Scientist: The target is small ribosomal subunit protein uS11 from Candidatus Vidania fulgoroideae: MYKCELYIISTKNNTIVTFKKFKNVVFCKSAGNLKFKGTKKSTPFAAQKLGEFVYNEIKKQNIKEINIKTKGFGPGREAILRVFSSESINIRKISDITPYPHNGCRPKKKRRV

The starting minibinder is: EKEPDLSIKEFLYFLRKRREYVEEFFKLYGEEDIIAIEFESENGKYFFTLIKKKGRIRAIIENGKLIKQ

Modelled complex:
């Protein structure tokens, strides 16, 4: 009876993953923690390696079902999500929680005719 | 062997079209301040939900289009 959530934050400089079981943070890991440095931290390759590490950790805990929340538009977003496309973990819900600008989510633009 | 509840491929597809779905949503429901977006699969259907400070607005995705509920 575990509620497991995976939070993926993808910035232009880094990719960061936080895994929770219920209210408890089990781990938080980033591309920097995997010894990628500088601009390498923001690469799809670094995100892929981070995802593989996280996937293996979740599997070690015999977790079969997770929810995913993503934030940001960094280049690692697709790469890390693709790691979880394997069939060994069921993904019940995926959410994108990227914040929108304060003046609304669509700026008023002149009509194009 | 059967399809999972929600596929990562479909989620990535929706993320790529995120701007287009937000624009279509605004045409249907009016302009709002959005905090987050959720995509959800339930009973073989896909949903696009906008989360605001004061609640949620959920639409069904059919044939790549938002359907007002």
């Amino acid at each position: 009876m575990y509620k497991c959530e995976l939070y993926i934050i993808s910035t232009k400089n880094n990719t960061i993953v936080t895994f929770k079981k219920f209210k408890n943070v089990v781990f938080c890991k980033s591309a920097g923690n995997l010894k990628f440095k500088g601009t390498k931290k923001s690469t799809p390759f670094a995100a892929q390696k981070l995802g593989e590490f996280v996937y293996n950790e979740i599997k070690k805990q015999n977790i079969k079902e997770i929810n995913i929340k993503t934030k940001g538009f960094g280049p690692g977003r697709e790469a890390i999500l693709r790691v979880f496309s394997s069939e060994s973990i069921n993904i019940r819900k995926i959410s994108d929680i990227t914040p929108y600008p304060h003046n609304g989510c669509r700026p008023k633009k002149k009509r194009r005719v | 062997e059967k399809e999972p509840d929600l596929s990562i491929k479909e989620f990535l597809y929706f993320l790529r079209k995120r701007r287009e779905y937000v624009e279509e949503f605004f045409k249907l429901y009016g302009e709002e301040d959005i905090i987050a977006i959720e995509f959800e699969s339930e009973n073989g259907k896909y949903f696009f939900t906008l989360i605001k400070k004061k609640g949620r607005i959920r639409a069904i995705i059919e044939n790549g289009k938002l359907i007002k509920q």

Colleague: All the structures and binding outcomes here are computational estimates, and none has been measured.

Scientist: What does F11M+V22I do in the first round?

Colleague: Predicted binding improves, making this the working design. Both replacements are in the binder's first helix. F11 lay against target L81, I94 and S95, whereas M11 contacts I91 and I94, and I22 keeps the valine's contact with target Y100. Binder L6 also gains a backbone hydrogen bond to target I91. Flexible methionine may fit this hydrophobic patch better than a rigid ring, though either replacement could be responsible.

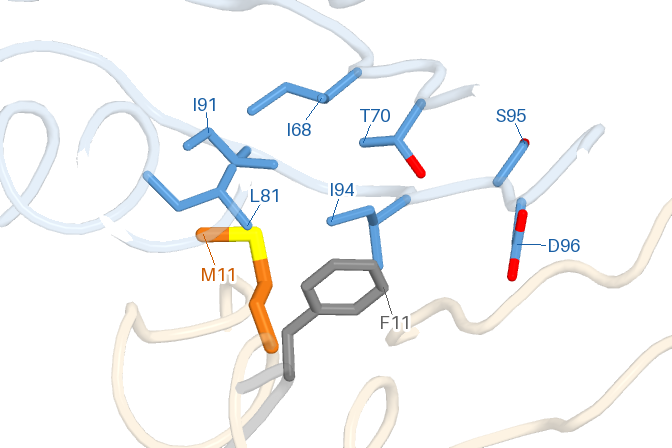
F11M near target L81, I91 and I94, with the old side chain gray, the new one orange and target residues blue. In every panel, a dashed line is a polar contact in that particular model; some don't hold up in repeat predictions, and the text doesn't count them.

Scientist: And I34V+I35M+E40L, in and just before the binder's first strand?

Colleague: Computed binding goes down sharply, with no reliable placement on the target. Binder I34 had contacted target Y100, I35 had grazed I97, and E40 had rested against K93. Leucine removes a negative charge beside that lysine, which may contribute.

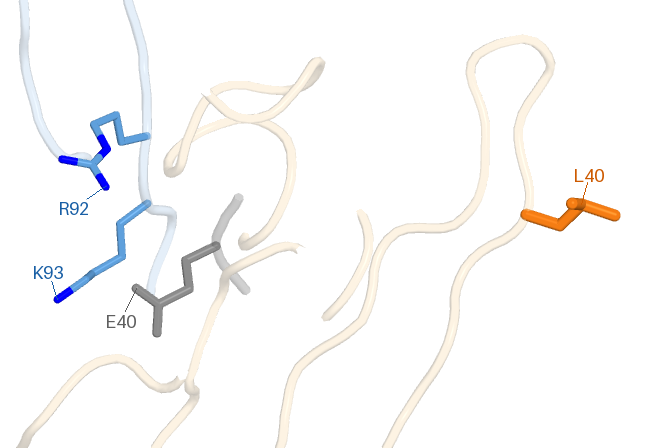
E40L, overlaid on the earlier design's pose, with target R92 and K93.

Scientist: How does F26N+A36Y+F39V fare?

Colleague: Predicted affinity decreases. Binder Y36 still meets target I97, V39 keeps the backbone hydrogen bond to I94, and position 26 has no consistent contact either way. However, the binder shifts, and its L6 loses the bond to target I91. Removing two aromatic rings and adding one elsewhere may disturb how it sits.

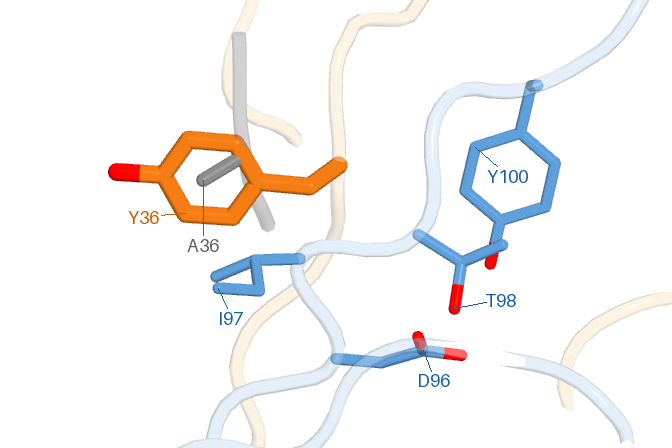
A36Y with target D96, I97, T98 and Y100.

Scientist: What about I8V+L12I in the first helix?

Colleague: Computed binding goes up, and both are carried forward. The smaller V8 keeps the contacts with target L81, R82 and S85, while I12 retains E78 and R82 but lets go of L81. Binder R18 gains a hydrogen bond to the backbone of target T98. Compact branched side chains may let the two helices settle together more comfortably.

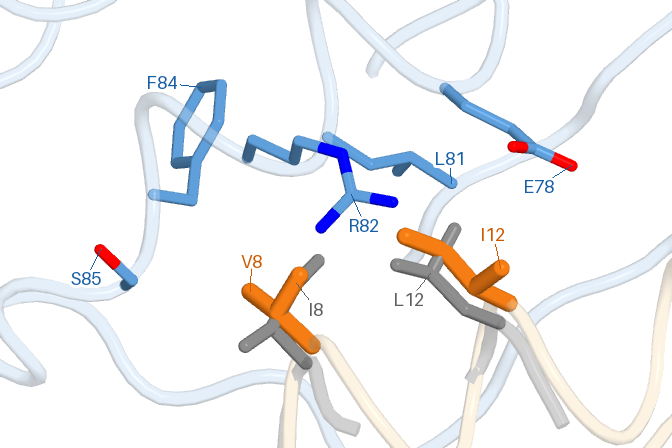
I8V+L12I with target E78, L81, R82 and S85.

Scientist: What happens with L15F+R18K+E31Y?

Colleague: Predicted binding is greatly reduced, and the complex becomes uncertain. Binder L15 had nestled against target R77 and I94, where a phenyl ring may be too bulky. R18 had a salt bridge to target D96, and lysine keeps the charge but has fewer hydrogen-bond donors. Loop residue E31 had only brushed the target.

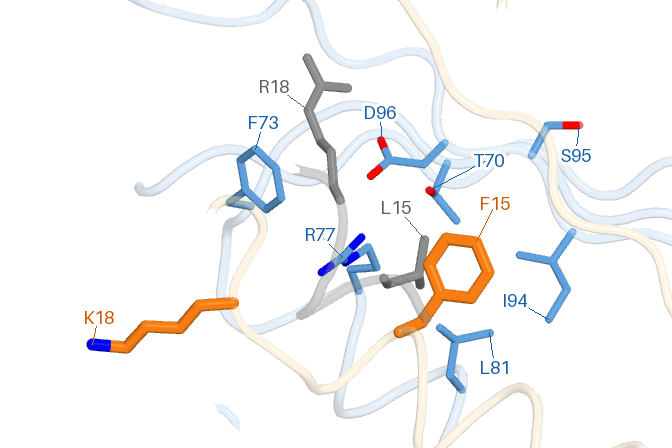
L15F+R18K with target F73, R77, I94 and D96.

Scientist: And I12M+L15A+S41A?

Colleague: Predicted affinity falls steeply, without a dependable pose. Alanine at binder position 15 would leave much of the leucine's space against target R77 and I94 empty. M12 changes the shape facing target E78 and R82. S41 had bonded to target R92 through its backbone, which alanine could also do, so the helix replacements look likelier causes.

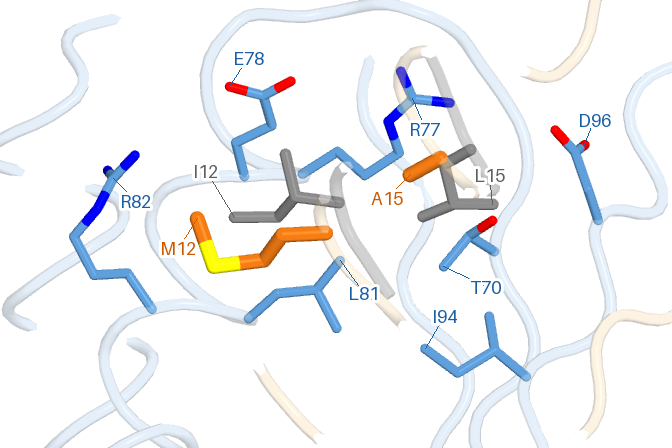
I12M+L15A with target R77, E78, R82 and I94.

Scientist: Where does D5E+I12T+F26V lead?

Colleague: Computed binding goes down. In the binder's opening loop, E5 touches target N90 just as D5 did. The smaller, polar T12 keeps target E78 but loses R82, and V26 gives up a faint contact with Y100. Binder R18 also loses its bond to target T98, so the helix may be less well seated.

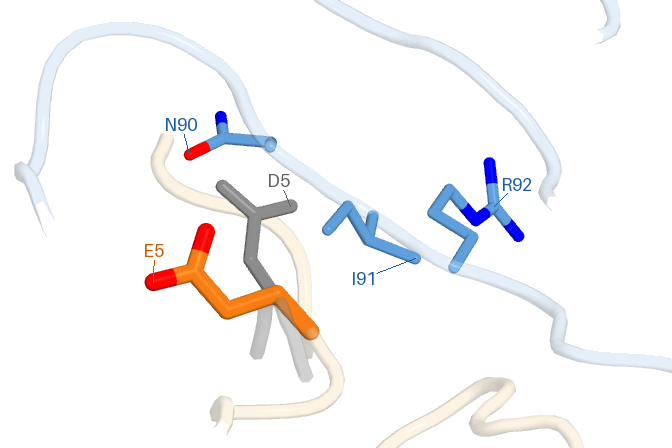
D5E with target N90, I91 and R92.

Scientist: What comes of L6F+V8E+E40D?

Colleague: Predicted binding is reduced. Binder F6 keeps the backbone bond to target I91 but trades contact with K93 for I91, and D40 still reaches K93. E8 has the valine's neighbours, target L81, R82 and S85. Despite the nearby arginine, pressing a carboxylate against leucine may be costly, since it must shed water.

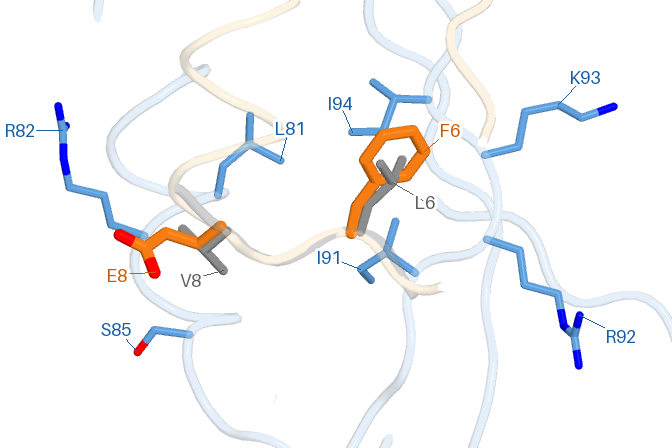
L6F+V8E with target L81, R82, S85, I91 and I94.

Scientist: How about R16H+E38Y?

Colleague: There is a large decrease in predicted affinity, and no convincing complex forms. Binder R16, on the helix, had a salt bridge to target E78. E38, on the strand, had one to target K93, plus a hydrogen bond to S95. Mostly neutral histidine and uncharged tyrosine are poor substitutes for those charges, and either loss could matter.

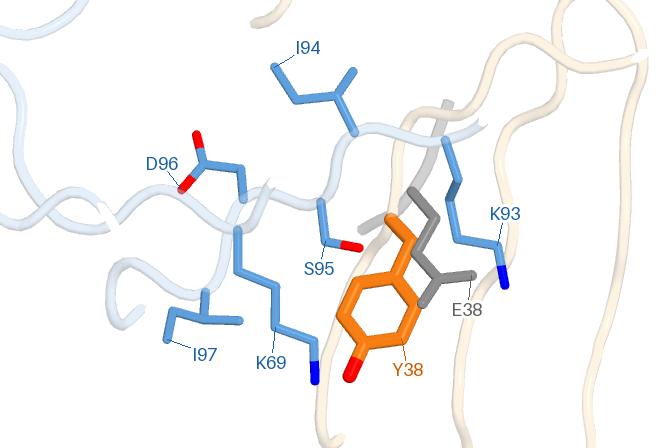
E38Y, overlaid on the earlier design's pose, with target K93, I94 and S95.

Scientist: What does D5G+R18S do?

Colleague: Predicted binding is essentially unchanged, and the working design stays. Binder S18 only skims target D96, giving up the salt bridge, the F73 contact and the T98 bond. Meanwhile, G5 hydrogen-bonds through its backbone to target N90, and binder E40 gains a salt bridge to K93. Either these compensate, or R18 matters less than its contacts suggest.

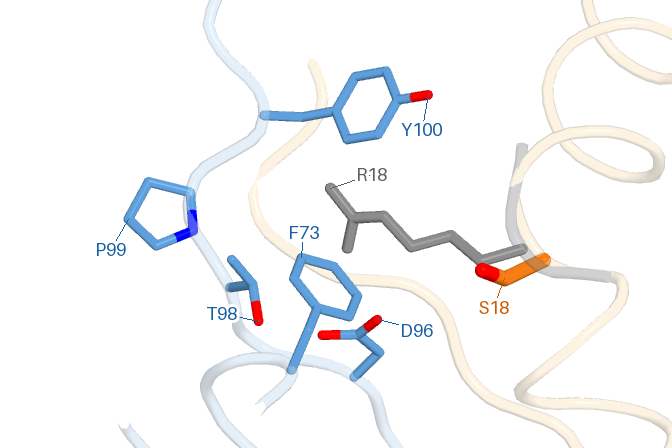
R18S with target F73, D96, T98 and Y100.

Scientist: And D5S+I35G+F39R?

Colleague: Computed binding drops a long way. Binder F39 had lain against target I94 and bonded to its backbone, but R39 pairs with D96 instead and adds a salt bridge there. That suggests the strand has slipped along its partner, perhaps helped by the flexibility of G35. Binder S5 gains a hydrogen bond to target I91, but the new polar contacts don't rescue the variant.

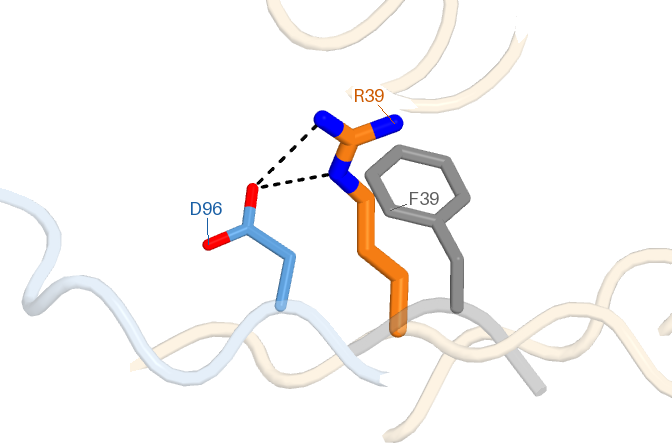
F39R, with the old binder overlaid on the new pose, beside target D96.

Scientist: What is the result of D5T+K9E+F39Y?

Colleague: Predicted affinity increases, so this becomes the working design. Binder Y39 preserves both the packing and the backbone bond with target I94. T5 swaps contact with target N90 for a hydrogen bond to the I91 backbone. On the helix, K9 had no regular partner, while E9 just reaches target R82. That charge reversal may suit the arginine, though the three contributions can't be separated.

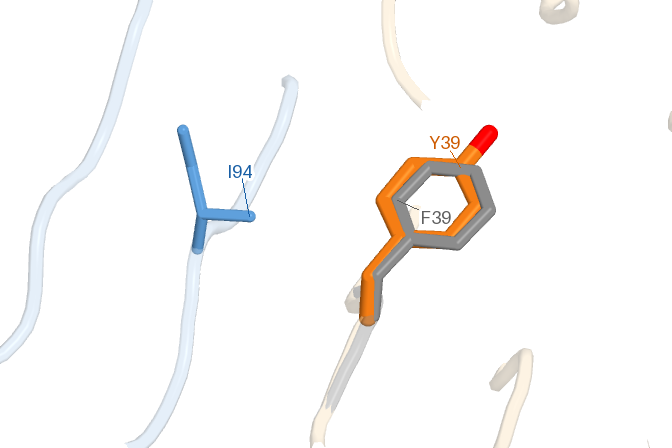
F39Y beside target I94.

Scientist: How does T5D+R18N+E38W turn out?

Colleague: Predicted binding is much reduced, and the binder's position is unresolved. D5 removes the threonine that bonded to target I91, while N18 and W38 remove the charges paired with D96 and K93. Earlier working designs had D5, and serine was tolerated at 18 alongside G5, so suspicion leans toward the bulky tryptophan.

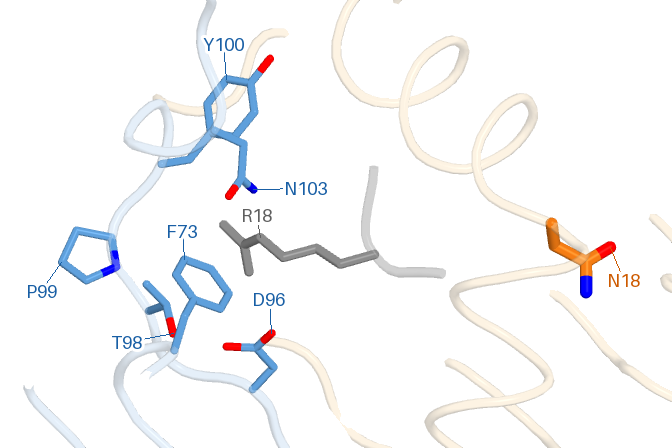
R18N, overlaid on the earlier design's pose, with target F73, D96 and T98.

Scientist: What about L6V+I12W+R18N?

Colleague: Computed binding goes down heavily, again leaving no trustworthy pose. Binder L6 had contacted target K93 and I94, which shorter valine may struggle to reach. Tryptophan may crowd the place I12 occupied against target E78 and R82, and N18 cannot form the salt bridge to D96.

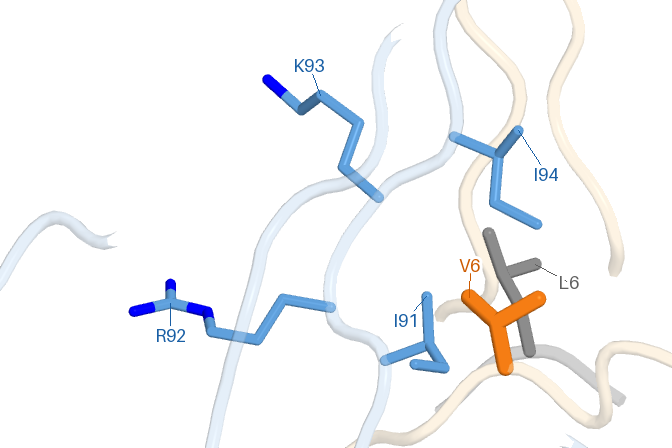
L6V with target I91, R92, K93 and I94.

Scientist: And M11F+E38R?

Colleague: Predicted affinity decreases greatly. Binder F11 keeps target L81 and I94 but exchanges I91 for D96. R38 still lies against target K93 and S95, but the salt bridge has become two neighbouring positive charges. That repulsion is a plausible cause, although the returning phenylalanine may add to it.

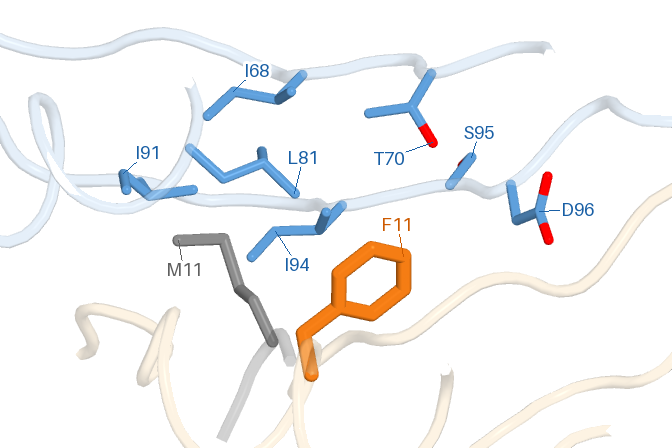
M11F with target L81, I91, I94 and D96.

Scientist: What follows from I12T+I37F+E40S?

Colleague: Computed binding falls substantially. Binder T12 again loses target R82, and S40 still touches K93 but without a complementary charge. On the strand, F37 keeps the backbone bond to target D96 and packs against it, while binder L15 loses contact there. These modest contact changes don't fully explain so large a fall.

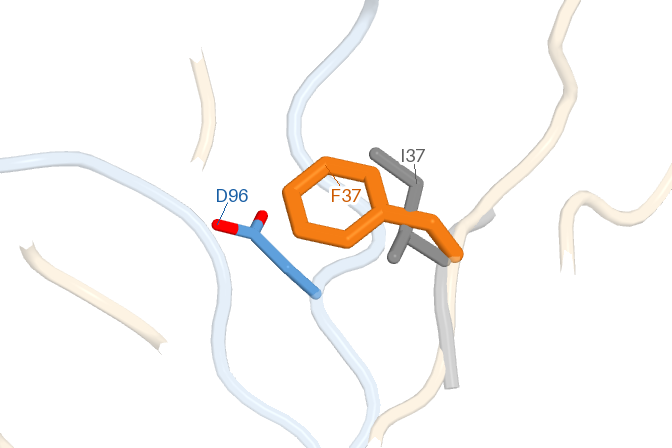
I37F beside target D96.

Scientist: How does R18Y+R19L+E38D do?

Colleague: Predicted binding is severely reduced, with no credible docked arrangement. Tyrosine puts a neutral ring where binder R18 paired with target D96, and neighbouring R19 had no lasting contact. D38 keeps the glutamate's charge but is one carbon shorter, so reach toward target K93 may matter too.

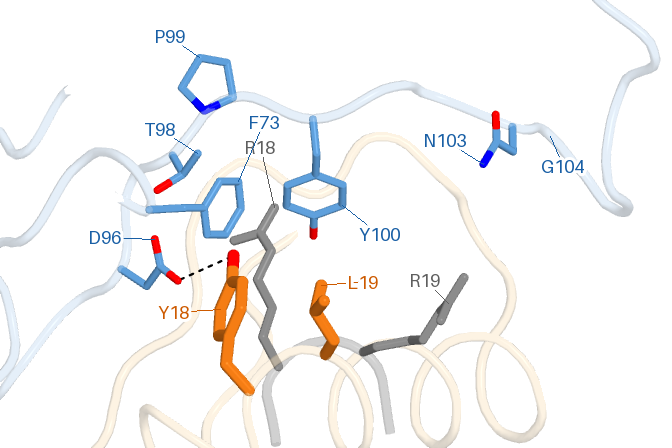
R18Y+R19L with target F73, D96, T98 and Y100.

Scientist: What happens with E1Q+P4D+I60L?

Colleague: Computed binding goes up, and all three are kept. Binder P4 had no stable contact, whereas D4 makes a backbone hydrogen bond to target R92. Releasing proline's ring constraint may let the loop approach. Position 1 and position 60, in the third strand, make no steady target contact before or after, so any effect of theirs is probably indirect.

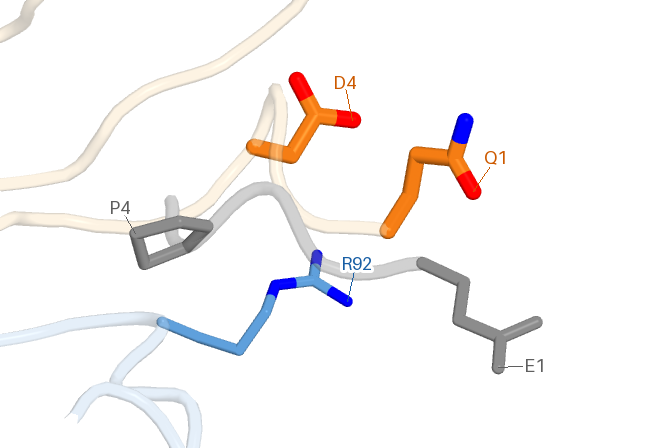
E1Q+P4D, with the old binder overlaid on the new pose, and target R92.

Scientist: Which design is best overall?

Colleague: That last one, with a confidently modelled interface and far higher predicted affinity than the start. It carries E1Q+P4D+D5T+I8V+K9E+F11M+L12I+V22I+F39Y+I60L, and its sequence is: QKEDTLSVEEMIYFLRKRREYIEEFFKLYGEEDIIAIEYESENGKYFFTLIKKKGRIRALIENGKLIKQ

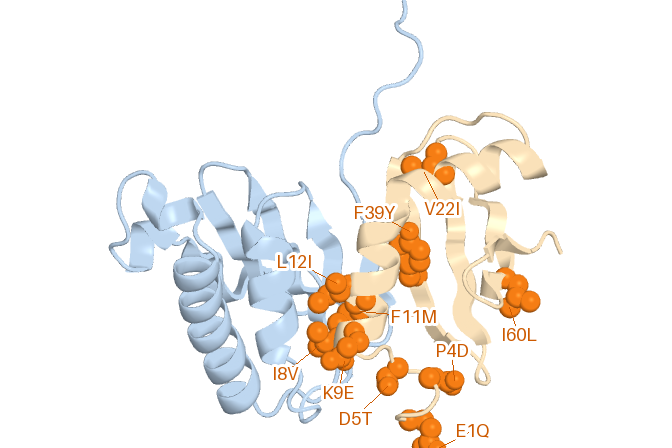
The final complex, with the target pale blue, the binder pale orange and side chains that differ from the start as orange spheres.

Scientist: So what does this target want from a binder?

Colleague: The predictions favor a helix and a strand working together, though every round combines replacements, so individual preferences remain inferences. The helix presents moderately sized hydrophobic side chains: V8 against target L81, R82, F84 and S85, M11 against L81, I91 and I94, I12 against E78 and R82, and L15 against T70, R77, I94 and D96. Farther along, binder I22, F26 and I34 gather around target Y100.

The strand pairs through the backbone, binder I37 with target D96 and Y39 with I94, and an aromatic ring at 39 appears preferred. The opening loop adds backbone bonds from binder D4 to target R92 and from L6 to I91. Among the charges, the predictions most consistently favor E38 facing target K93, since every variant that changes it fares far worse. Binder E40 beside K93 and R16 opposite E78 also look worth keeping, while R18 opposite D96 can give way to serine in at least one setting.

The predictions argue against large rings at binder positions 11, 12 and 15, a charge at 8, threonine at 12, alanine at 15, and changes that shift the strand pairing or put a positive charge against target K93.